Interviewer: The starting design is a nanobody against a GreA-like transcription elongation factor from Bacteroidota.

Nanobody: EVQLLESGGGLVQPGGSLRLSCAASGFFFFVYEMSWVRQAPGKGPEWVSGIDDDGGSTYYADSVKGRFTISRDNSKNTLYLQMNSLRAEDTAVYYCARSLSPGSLDGIDYRGQGTLVTVSS

Target: MSRGFVKEEDQEEPVLVPPRAAIPEGVTNYVTPNGLAELKQELKDLEYERAHVEAENDTEKRRAQSLIDGKINLLSERLQTARLLDSKDQPKDEIRFGARVKLTNETSGQLQEFQIVGVDEADIKKKKIAFVAPIAKAVTGRKVGEEIDFKLGNEIRKLKVLGITY

This is the structural model for those sequences.
Amino acid sequence: MSRGFVKEEDQEEPVLVPPRAAIPEGVTNYVTPNGLAELKQELKDLEYERAHVEAENDTEKRRAQSLIDGKINLLSERLQTARLLDSKDQPKDEIRFGARVKLTNETSGQLQEFQIVGVDEADIKKKKIAFVAPIAKAVTGRKVGEEIDFKLGNEIRKLKVLGITY
Amino acid sequence: EVQLLESGGGLVQPGGSLRLSCAASGFFFFVYEMSWVRQAPGKGPEWVSGIDDDGGSTYYADSVKGRFTISRDNSKNTLYLQMNSLRAEDTAVYYCARSLSPGSLDGIDYRGQGTLVTVSS
């Protein structure tokens, strides 16, 4: 069969686009300088990928392009709402967006270090915590030496701010 | 889908000035470096100037330094080239180009159809 009928499975299957990290309604999409650079690079990579799609047939090519287009649309919206908040604009004596924070858990004696970043830059393995996360909210506005009670499940942790850097 | 539309070319006397514009569409202009490239009649293309994505860094070929100024307005998706102290050797078709790397022709992945600048008495 040199030219057959279009198979029904070639029609109308939706392309499922993975969602991006959520931003709560009404919350400004703050980004660090590094976070903004990463978003811009991701968009360039997706546009490159879109332009260089290789597939066995036209149906597979269209599905791949649709997936990439979906990712681009989500990312472009994220970029268009992004608000750069550089550390040089922050008060240096309190925890704000972009701060690198050192805490001691007064209950366990353990030290914690993390940076407060945008939702897309968050990565626990890199000690980067989204500013909308409960721990980031709990420490925002605090100064060195202040203590907070942080509830994590059934545990209450007493945390003390040891250091703030920008 | 990528579209780059140059305008502002024309006939000008030596020592004169022109301002070129490039309207960009079909891509996210504000994440890309941009360049101006020119091609004189009967010659190969020559990189003229480049600008990074936010306008913080600008670059120029030696032949145009001090006379040309590249700029951009990301809110309008527009690239500019202010050309002052024009010389006959500046006669060329000028192309707006999207760059993958500044300062070279090898980094250009898209360019417009161009606008003709003629510098003649």

With residues numbered sequentially along each chain, how does it sit?

Designer: The structures and binding effects are all predictions and may be mistaken. The binder's CDR1 loop lies against target helices, using Phe28, Phe30, Val31 and Tyr32. From CDR2, Asp53 forms a salt bridge with the target's Lys40.

Interviewer: What does F30Y+D53G do?

Designer: Both original residues contact target Lys40, Phe30 through packing and Asp53 through charge. This candidate is expected to be a weaker binder than the start. It has no reliable placement, so its contacts are unknown, but glycine cannot supply the salt bridge.

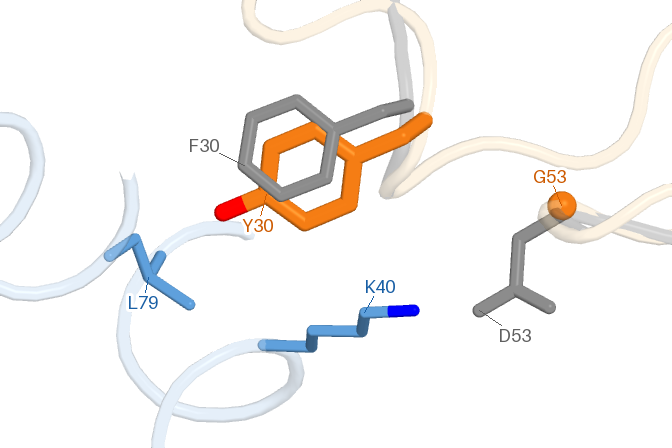
F30Y+D53G is overlaid on the earlier pose, with old side chains gray, new ones orange, and target Lys40 and Leu79 blue. Only one of the repeated predictions is pictured each time, with dashes for its possible hydrogen bonds; only those that persist from model to model count as bonds in the text.

Interviewer: And F27Y+F30Y+D53K?

Designer: This alters the same Lys40 partners, plus binder Phe27, which grazes target Glu47. Again a weaker binder is expected, with no clear pose. Lysine at 53 may repel Lys40, though the tyrosines could also contribute.

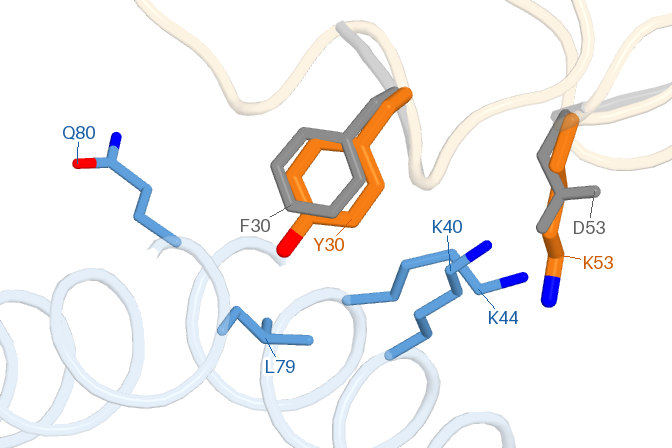
F30Y+D53K is overlaid on the earlier pose near target Lys40, Lys44, Leu79 and Gln80.

Interviewer: What about F28A+F30V?

Designer: Binder Phe28 rests against target Leu43 and Ser76, and Phe30 against Lys40. Shrinking both is expected to give a weaker binder. Its position is uncertain, and the short side chains probably cover too little of the helices.

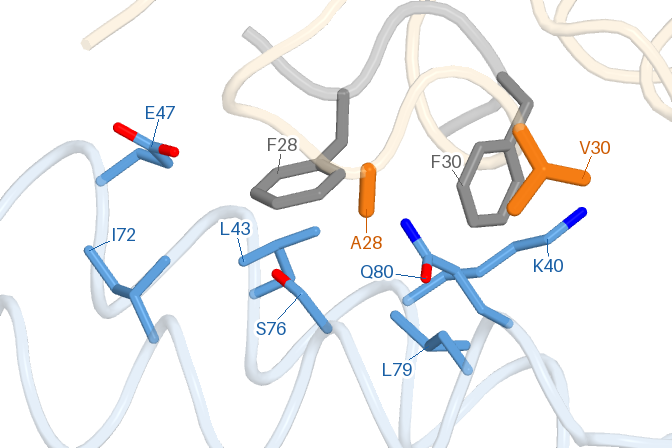
F28A+F30V is shown with target residues including Lys40, Leu43 and Ser76.

Interviewer: How does V31F+Y32R fare?

Designer: Binder Val31 sits among target Lys40, Leu43 and Lys44, while Tyr32 lies against Lys44 and Glu47, hydrogen bonding to the latter. The candidate is expected to be a weaker binder. No dependable pose emerges. Phenylalanine may crowd valine's niche, and arginine brings positive charge near Lys44.

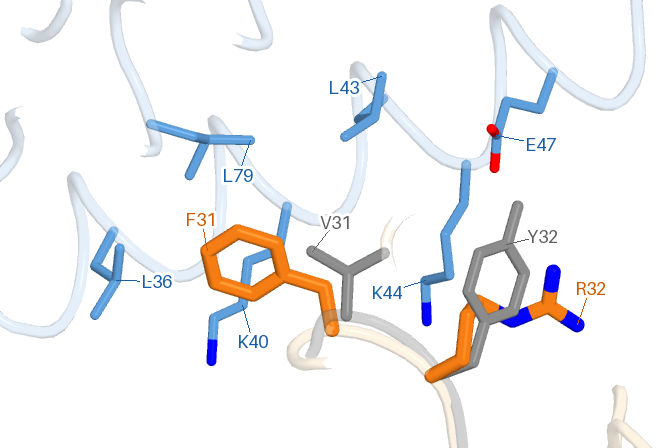
V31F+Y32R is overlaid on the earlier pose beside target Lys40, Leu43, Lys44 and Glu47.

Interviewer: And F30L+V31Y?

Designer: These replace the ring against target Lys40 and the valine among Lys40, Leu43 and Lys44. The expectation is a weaker binder, with unresolved contacts. An aromatic ring may be too bulky at 31, but losing Phe30 could matter as much.

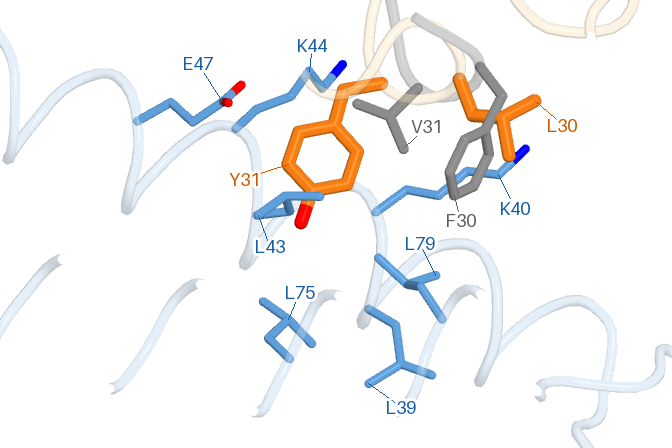
F30L+V31Y is overlaid on the earlier pose near target Lys40, Leu43 and Lys44.

Interviewer: What happens with V31I+E33D?

Designer: That same valine gains a carbon, and binder Glu33, which has no lasting target contact, loses one. This too is expected to be a weaker binder, and it cannot be placed reliably. Position 31 may have little spare room, although the pairing leaves the cause open.

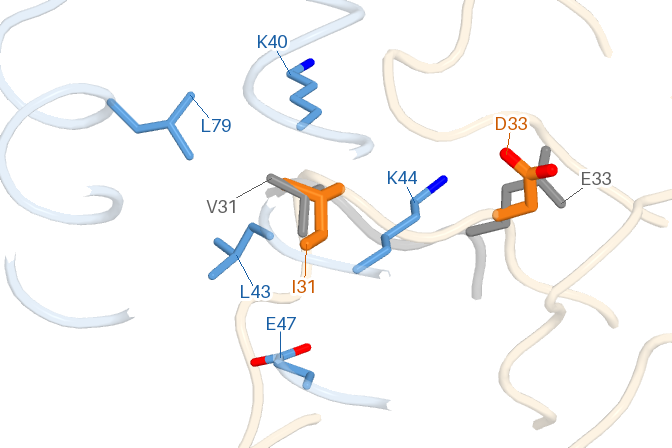
V31I+E33D is shown with target Lys40, Leu43, Lys44, Glu47 and Leu79.

Interviewer: And F27K+R98N?

Designer: Binder Phe27 and Arg98, in CDR3, both just brush target Glu47. A weaker binder is expected, so the start remains the best design so far. The pose is unclear, but removing arginine may cost an attraction to Glu47 that lysine at 27 cannot replace.

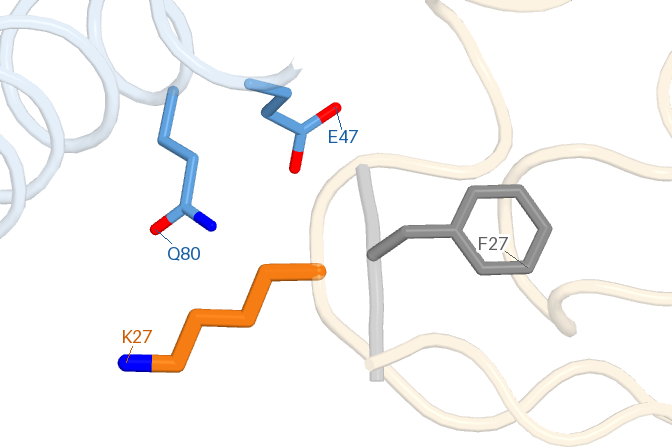
F27K is overlaid on the earlier pose beside target Glu47 and Gln80.

Interviewer: What about F28L+D54E?

Designer: Binder Phe28 touches target Leu43 and Ser76, while Asp54 in CDR2 has no stable partner on the target. This candidate is expected to be a stronger binder, and both changes carry forward.

Leu28 settles against target Ser76, Leu79 and Gln80, and Glu54 forms a salt bridge with Lys40. Elsewhere in the binder, Phe30 gains a backbone hydrogen bond to Lys40 and Arg98 a salt bridge to Glu47. Tyr32 stops packing against Glu47 but keeps its hydrogen bond. Leucine may fit the helix better, and glutamate's extra length may bring Lys40 within reach, but neither earns the credit alone.

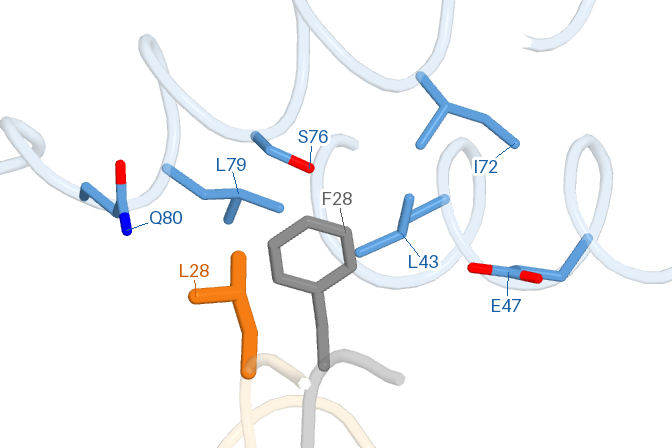
F28L is shown with target residues including Leu43, Ser76, Leu79 and Gln80.

Interviewer: From there, what does L28D+F30P do?

Designer: Binder Leu28 has the packing just described, and Phe30 lies against target Lys40 and Leu79, its backbone bonded to Lys40. Against the best design so far, a much weaker binder is expected. No trustworthy pose results. Aspartate puts charge beside a greasy leucine, and proline removes the ring and may distort the loop.

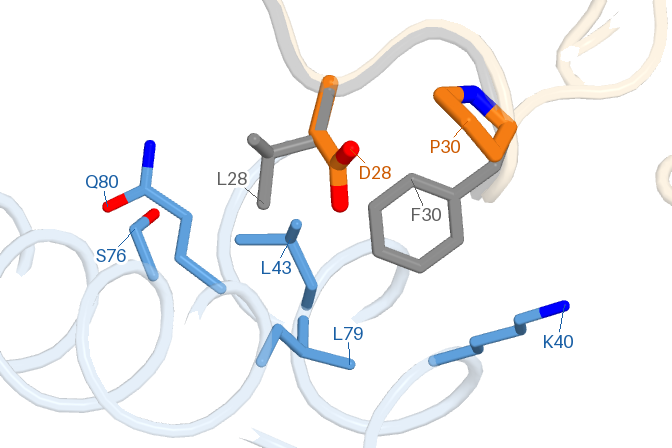
L28D+F30P is overlaid on the earlier pose near target Lys40, Ser76, Leu79 and Gln80.

Interviewer: And F30L+D53N+R98Q?

Designer: Binder Phe30 covers target Lys40 and Leu79, while Asp53 and Arg98 pair with Lys40 and Glu47 respectively. The candidate is expected to be a far weaker binder. Its placement is uncertain, but neutral amides cannot form those salt bridges, which plausibly compounds any loss of packing.

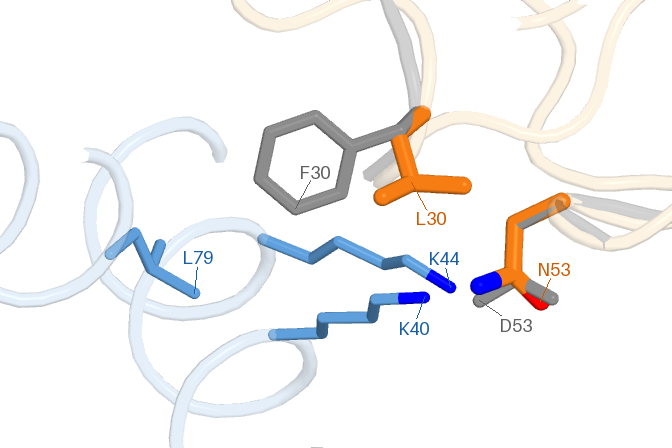
F30L+D53N is overlaid on the earlier pose beside target Lys40, Lys44 and Leu79.

Interviewer: How about S99V+L100T+G103K?

Designer: None of these CDR3 residues consistently touches the target. The result is expected to be a stronger binder and becomes the best design so far. The replacements make no steady contact either, so contacts don't explain the gain.

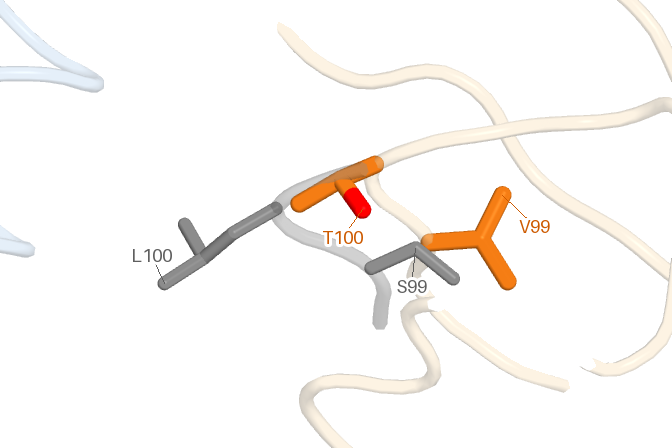
S99V+L100T is shown, with no target residue close enough to draw.

Interviewer: And E33D+D109E?

Designer: Binder Glu33 in CDR1 and Asp109 in CDR3 also lack lasting target contacts. A stronger binder is expected, and both changes stay. Neither new residue engages the target, leaving the reason unclear. E33D also appears in the weaker candidate with V31I, so a change's company may decide the outcome.

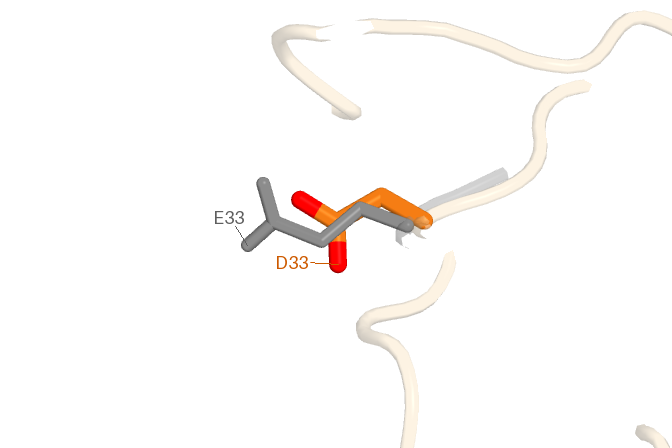
E33D is shown, with no target residue near enough to include.

Interviewer: What does L28S+D53W do?

Designer: Binder Leu28 meets target Ser76, Leu79 and Gln80, and Asp53 pairs with Lys40. Replacing them is expected to make a much weaker binder, without a settled pose. Serine offers little packing surface and tryptophan no negative charge, so both parts of the interface probably suffer.

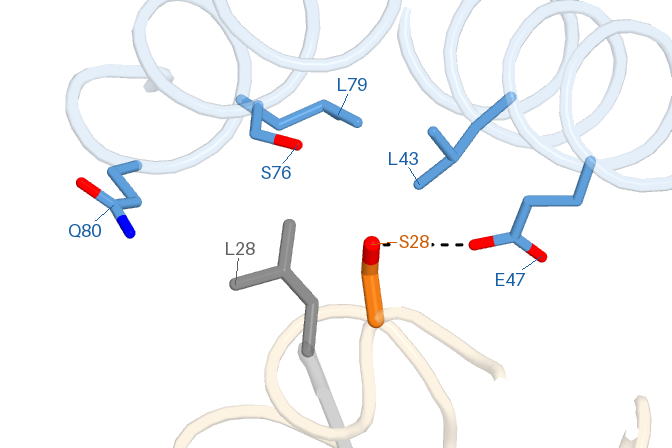
L28S is shown with target Leu43, Glu47, Ser76, Leu79 and Gln80.

Interviewer: And L28T+Y32F+L105V?

Designer: Besides Leu28 on that same patch, this changes binder Tyr32, which rests on target Lys44 and hydrogen bonds to Glu47, and Leu105, which has no regular contact. It is expected to be a far weaker binder.

Thr28 now touches target Leu43 and hydrogen bonds to Ser76, leaving Leu79 and Gln80. Phe32 lies against Lys44 and Glu47 but lacks the bonding hydroxyl, and Val105 remains unengaged. The new hydrogen bond apparently cannot make up for what is lost.

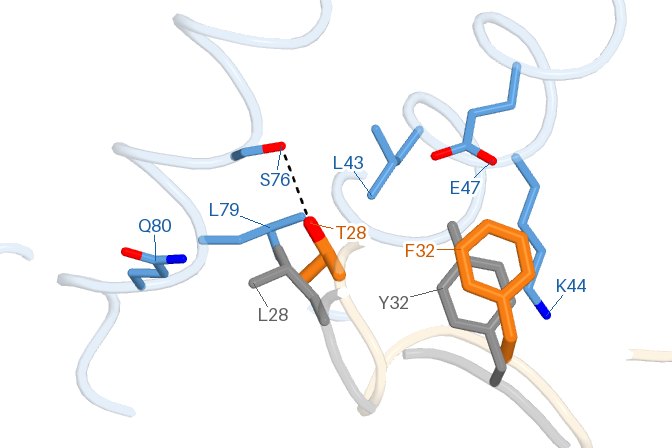
L28T+Y32F is shown with target Leu43, Lys44, Glu47, Ser76, Leu79 and Gln80.

Interviewer: What about L28W+E54D?

Designer: Binder Leu28 contacts target Ser76, Leu79 and Gln80, and Glu54 bridges to Lys40. The expectation is a much weaker binder, whose contacts cannot be assigned. Tryptophan may be too large for the patch, and aspartate too short to reach Lys40.

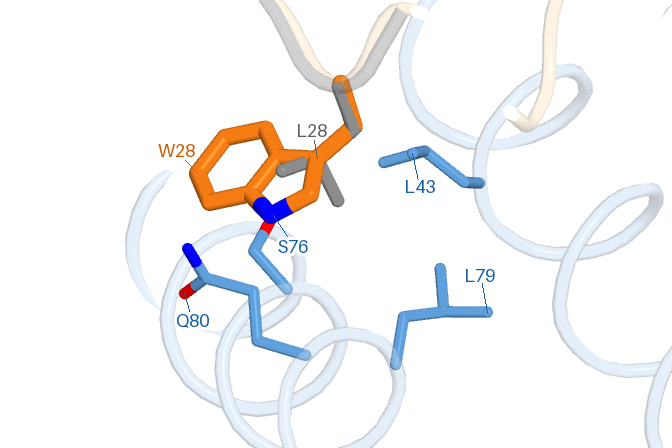
L28W is overlaid on the earlier pose near target Leu43, Ser76, Leu79 and Gln80.

Interviewer: Which design comes out best overall?

Designer: The one carrying F28L+E33D+D54E+S99V+L100T+G103K+D109E. It is expected to be a far stronger binder than the start, with moderate confidence in its modelled interface.

Its sequence is: EVQLLESGGGLVQPGGSLRLSCAASGFLFFVYDMSWVRQAPGKGPEWVSGIDDEGGSTYYADSVKGRFTISRDNSKNTLYLQMNSLRAEDTAVYYCARVTSPKSLDGIEYRGQGTLVTVSS

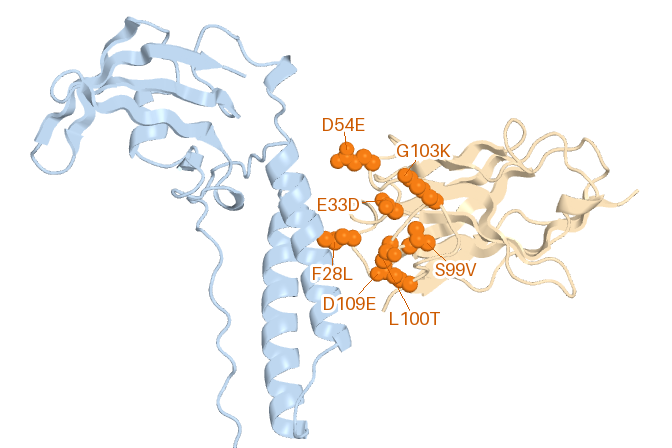
The final complex shows the target in pale blue and the binder in pale orange, with side chains that differ from the start as orange spheres.

Interviewer: So what does this target want from a binder?

Designer: The predictions favor close packing on its helices, flanked by complementary charges. For packing, they favor binder Leu28 against target Ser76, Leu79 and Gln80, aromatic Phe30 against Lys40 and Leu79, and compact Val31 against Lys40 and Leu43. Target Lys40 takes the binder's acidic Asp53 and Glu54 plus a backbone hydrogen bond, while target Glu47 takes Arg98's positive charge and Tyr32's hydroxyl.

They disfavor candidates with small, polar or very bulky residues at binder position 28, larger ones at 31, replacements for Phe30 or Tyr32, or lost salt bridges. Because the changes come in groups, each single-position preference remains an inference.